Client: An aspartate, the last of three in a row, marks an acidic loop on my target, a bacterial HicB-like antitoxin domain protein. The binder is an antibody Fv.

Target: MRDLRQYPFEIHPLSDDDGGGYLISFPDFSECISDGETVEEAIQNGQDALAETIAALESIGQPVPEPGSGGDYSGKFIQRVPKSLHARLAARAKQEGVSMNSLVISFLSESLGKRETA

Starting design: VH: QVQLVQSGAEVKKPGASVKVSCKASGYTFSMAGMNWVRQAPRQGLEWMGMIFRNNGKTRYAQKFKDRVTMTRDTSTSTVYMELSSLRSEDTAVYYCARRTYEGPFVYIMDYWGQGTLVTVSS VL: DIVMTQTPLSLSVTPGQPASISCRSSESVLDSHGNTNLYWYLHKPGQPPQLLIYLVSNRYSGVPDRFSGSGSGTDFTLKISRVEAEDVGVYYCMQDLKSLSTFGGGTKVEIK

Consultant: That is target D18, numbering sequentially along each chain, as for VH and VL. All structures here are modelled, and the binding effects are predicted from them rather than measured.

Client: The first round changes VL K to N at position 98 and S to K at position 99. Both original residues contact target D17. Is binding better or worse?

Consultant: Worse, as predicted. K99 gains a salt bridge with target D18, but N98 only grazes D17, and VH R59 and Y107 lose hydrogen bonds to the loop. Those losses may outweigh the new charge pair.

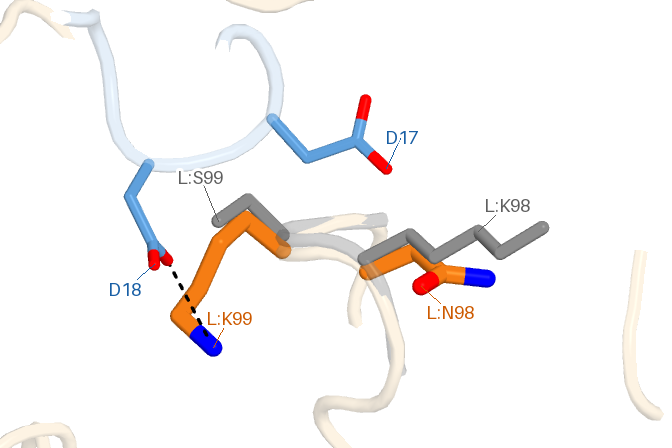
VL K to N at position 98 and S to K at position 99 beside target D17 and D18, with old side chains gray, new ones orange and target residues blue. Each close-up shows one of several predicted models, with close polar atoms joined by dashes; a bond that most other predictions lack is treated as absent in the text.

Client: VH F105 rests against target H12, L14 and L23, and VL H33 hydrogen-bonds to target D18. With F to V at position 105 and H to Y at position 33, is binding tightened or loosened?

Consultant: Greatly loosened, by prediction, with no reliable pose. Valine may be too small for that patch, though either mutation could be responsible.

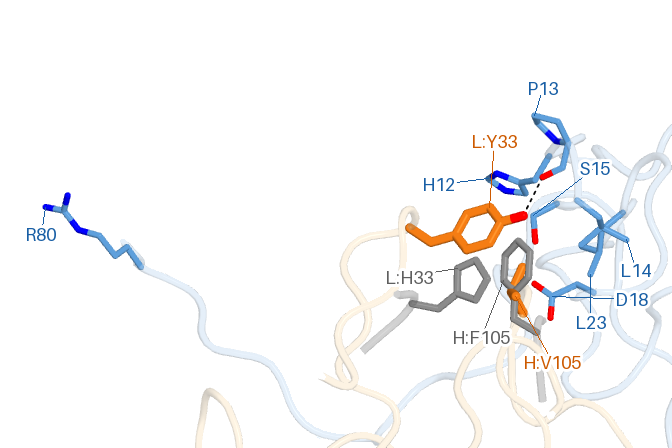
VH F to V at position 105 and VL H to Y at position 33, near target H12, L14, D18 and L23.

Client: Describe binding with VH A to P at position 32 and N to H at position 55. A32 has no steady contact, while N55 hydrogen-bonds to target E37 and the G19 backbone.

Consultant: It should bind much as the current lead does, in the model. P32 brushes target D35, and H55 packs against G19 and E37, perhaps partly replacing the lost hydrogen bonds.

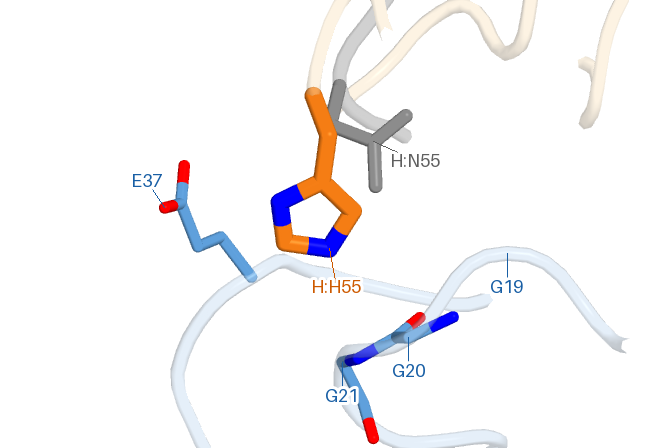
VH N to H at position 55, near target G19 and E37.

Client: Predict complex formation with VH N to Y at position 55 and VL K to Y at position 98. N55 meets target G19 and E37, and K98 meets D17.

Consultant: It is predicted to be strongly disfavoured, and no dependable pose emerges. Two bulky rings may crowd the loop, and losing a positive charge near aspartates could also hurt.

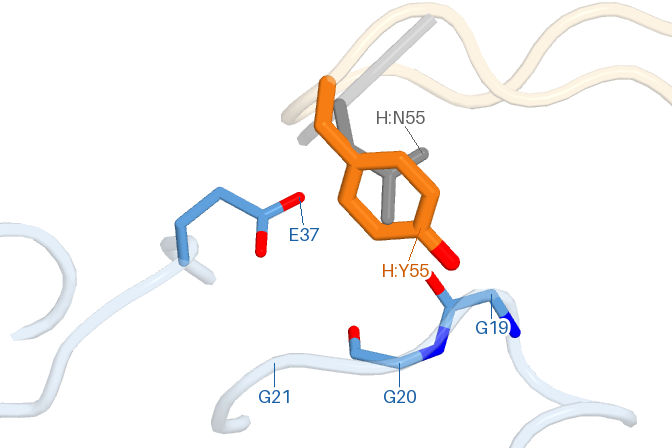
VH N to Y at position 55, overlaid on the earlier pose near target G19 and E37.

Client: Would you keep or drop VH N to S at position 55, shortening that partner of target G19 and E37?

Consultant: Either way; predicted binding hardly shifts, so the lead stands. Serine scarcely reaches either residue, suggesting that asparagine's hydrogen bonds are dispensable.

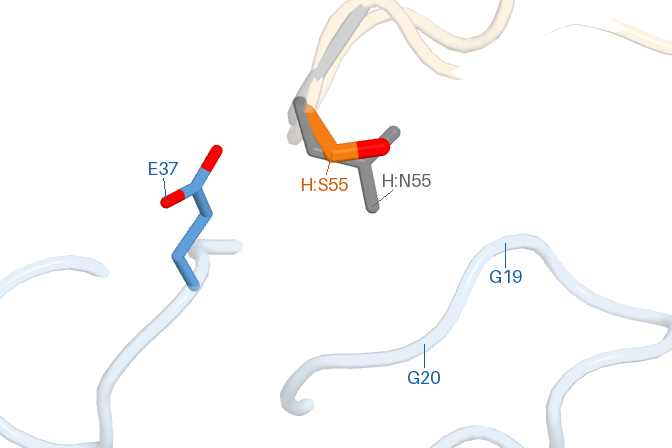
VH N to S at position 55, near target G19 and E37.

Client: VH K57 grazes target G19, and VH P104 lies against target I33. Do K to H at position 57 and P to M at position 104 leave binding better or worse?

Consultant: Far worse, by prediction, without a trustworthy pose. Proline's rigid ring may shape CDR-H3 for this surface, but its role isn't isolated.

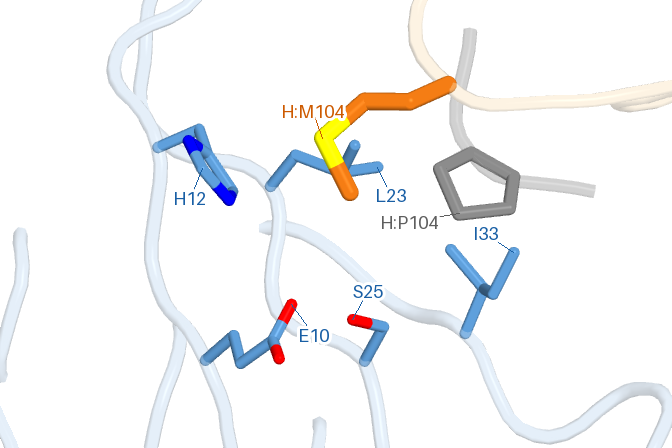
VH P to M at position 104, near target H12, L23 and I33.

Client: VL S32 has no steady contact. With S to K at position 32, is binding tightened or loosened?

Consultant: Seemingly neither, as modelled. Lysine hydrogen-bonds to target S15, but fixing a flexible side chain in place may cost what that bond earns.

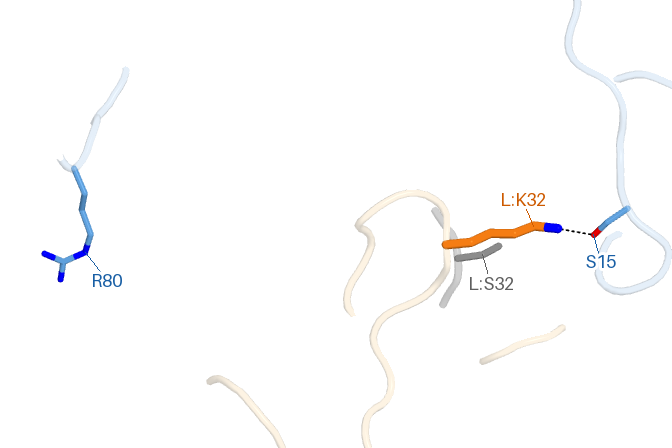
VL S to K at position 32, near target S15 and R80.

Client: VH F52 lies against target D18 and G19. Describe binding with F to T at position 52.

Consultant: It is expected to bind more weakly than the current lead, still the starting design. Threonine hardly reaches either residue, and neighbouring hydrogen bonds rearrange. The broad ring probably helps seat the loop.

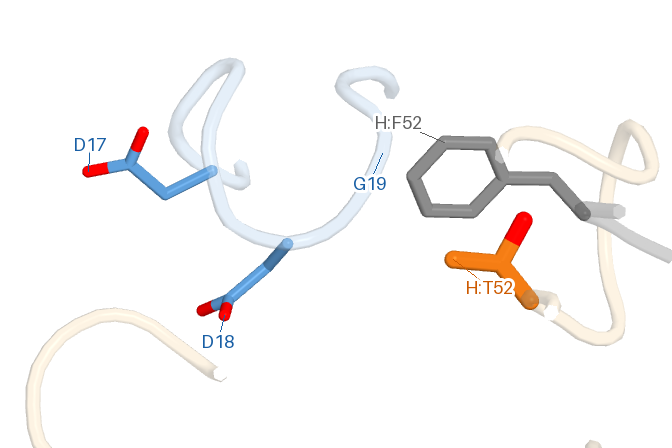
VH F to T at position 52, near target D17, D18 and G19.

Client: Predict complex formation with VH A to P at position 32 alone, where alanine has no regular partner.

Consultant: It is predicted to be favoured, and this becomes the current lead. Proline only brushes target D35, while VH R59 moves its salt bridge from target D17 to D16. The contacts explain little; proline may stiffen CDR-H1, a benefit that VH H55 perhaps cancels in the earlier pairing.

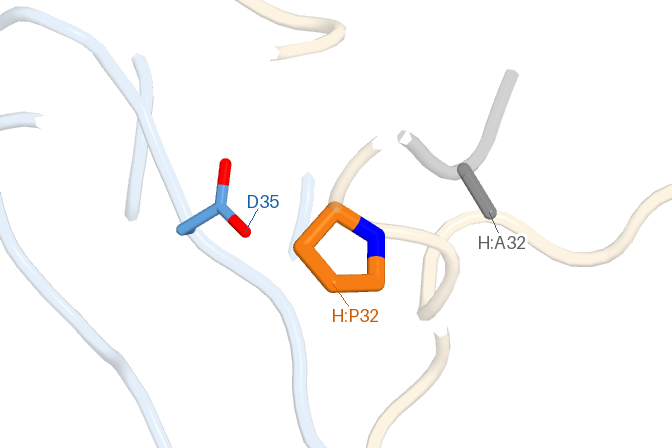
VH A to P at position 32 near target D35, with the old binder overlaid on the new pose.

Client: Does VH F to Q at position 105, replacing the ring on target H12, L14 and L23, leave binding better or worse?

Consultant: Far worse, the prediction says. Glutamine merely skims target P13, D18 and L23. This single mutation suggests that the patch needs a large nonpolar partner, which also fits the valine round.

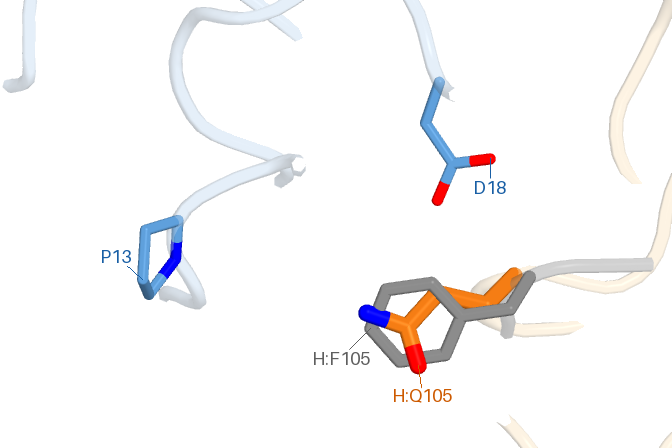
VH F to Q at position 105 near target P13 and D18, with the old binder overlaid on the new pose.

Client: VH T28 grazes target E52, as VH P32 does D35. With T to Y at position 28 and P to Y at position 32, is binding tightened or loosened?

Consultant: Greatly loosened, as computed, with no credible pose. CDR-H1 may lack room for one or both rings.

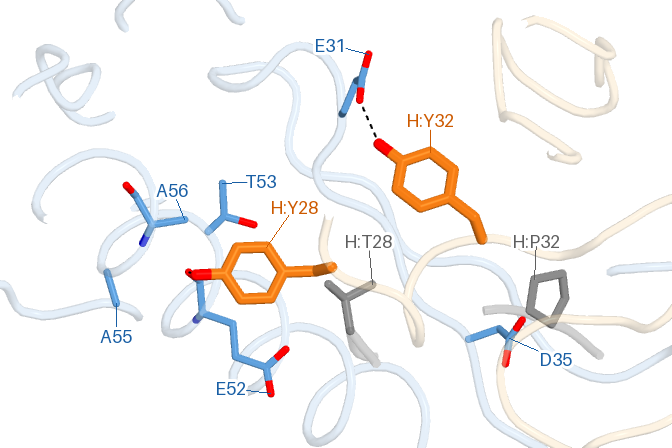
VH T to Y at position 28 and P to Y at position 32, near target D35 and E52.

Client: Describe binding with VH S to F at position 30, where serine lightly touches target I33 and S34.

Consultant: Predicted binding about matches the current lead, so serine stays. The ring finds no steady contact and presumably adds nothing.

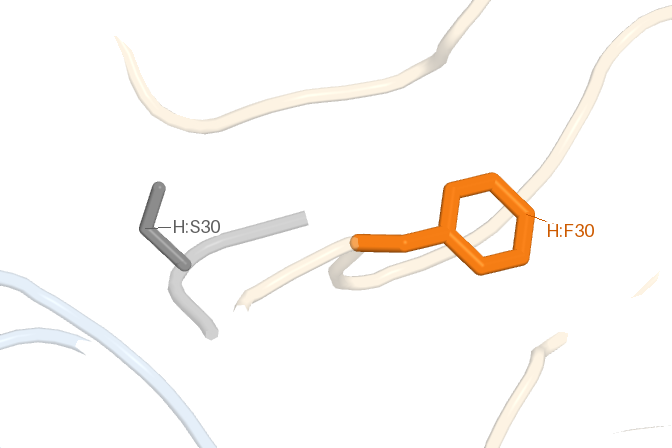
VH S to F at position 30, with the old binder overlaid on the new pose and no target residue close enough to draw.

Client: VH F29 packs against target D48, A49 and E52, and its backbone hydrogen-bonds to S34. VH G103 grazes target I33. Predict complex formation with F to N at position 29 and G to S at position 103.

Consultant: It is predicted to be favoured, and both mutations join the current lead. N29 keeps the backbone bond but loses the packing, while VH Y27 settles against target D48 and A49. S103 still only grazes I33. CDR-H1 may sit better, though neither mutation can take sole credit.

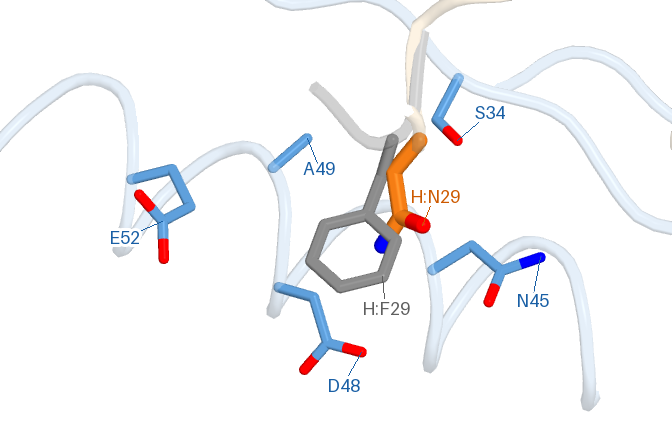
VH F to N at position 29, near target S34, D48, A49 and E52.

Client: VH E102 sits near the likewise negative target E31, and VH Y107 touches and hydrogen-bonds to target D18. Predict the effect of E to K at position 102 with Y to W at position 107.

Consultant: Complex formation is again expected to be favoured, so both carry forward. K102 forms a salt bridge with E31, and W107 gives up the hydrogen bond but spans target L14 and D18. Turning repulsion into attraction and widening the ring could each help.

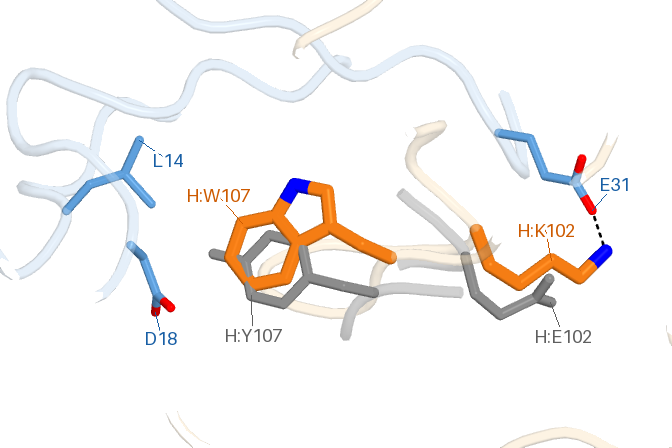
VH E to K at position 102 and Y to W at position 107, near target L14, D18 and E31.

Client: Would you keep or drop VH T to R at position 28, where threonine skims target E52?

Consultant: Either way; computed binding is about level, so threonine stays. Arginine finds no lasting partner, and the hydrogen bonds gained and lost elsewhere apparently balance.

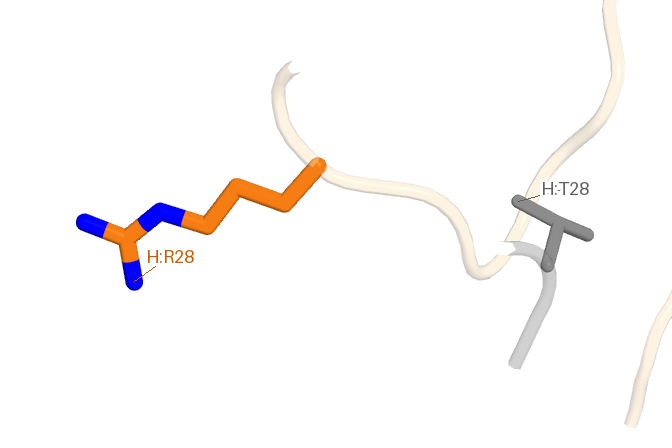
VH T to R at position 28, with the old binder overlaid on the new pose and no target residue close enough to draw.

Client: Which design is best overall?

Consultant: The current lead, predicted to bind far better than the start. It carries VH P32, N29, S103, K102 and W107, with VL unchanged.

Final design: VH: QVQLVQSGAEVKKPGASVKVSCKASGYTNSMPGMNWVRQAPRQGLEWMGMIFRNNGKTRYAQKFKDRVTMTRDTSTSTVYMELSSLRSEDTAVYYCARRTYKSPFVWIMDYWGQGTLVTVSS VL: DIVMTQTPLSLSVTPGQPASISCRSSESVLDSHGNTNLYWYLHKPGQPPQLLIYLVSNRYSGVPDRFSGSGSGTDFTLKISRVEAEDVGVYYCMQDLKSLSTFGGGTKVEIK

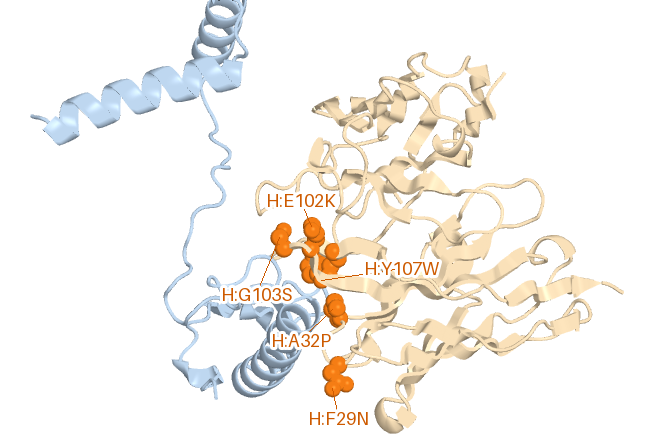
The final complex, with the target pale blue, the binder pale orange and side chains that differ from the start as orange spheres.

Client: What does this target want from a binder?

Consultant: The predictions favour a nonpolar centre with polar and positive partners around it. In VH, F105 covers target H12, L14 and L23, and it has the clearest case for a large hydrophobic side chain. VH Y101, never varied, and P104 cover target L23 and I33. The target's loop around D18 suits the aromatic rings of VH F52 and, probably, W107.

Around that centre, VH K102 and R59 pair with target E31 and D17, and VL K98 also rests on D17. Small polar residues supply hydrogen bonds: VH N54 to target D35, VH N55 to E37, and VL S99 to D18. The models also prefer proline at VH 32 and tolerate serine at VH 55.

They argue against giving up the rings at VH 52 and 105. Less certainly, since these mutations come in pairs, they disfavour replacing VH P104 or VL K98, or putting tyrosine at VH 28, 32 or 55. Although the site is acidic, added positive charge alone is no assurance of better predicted binding.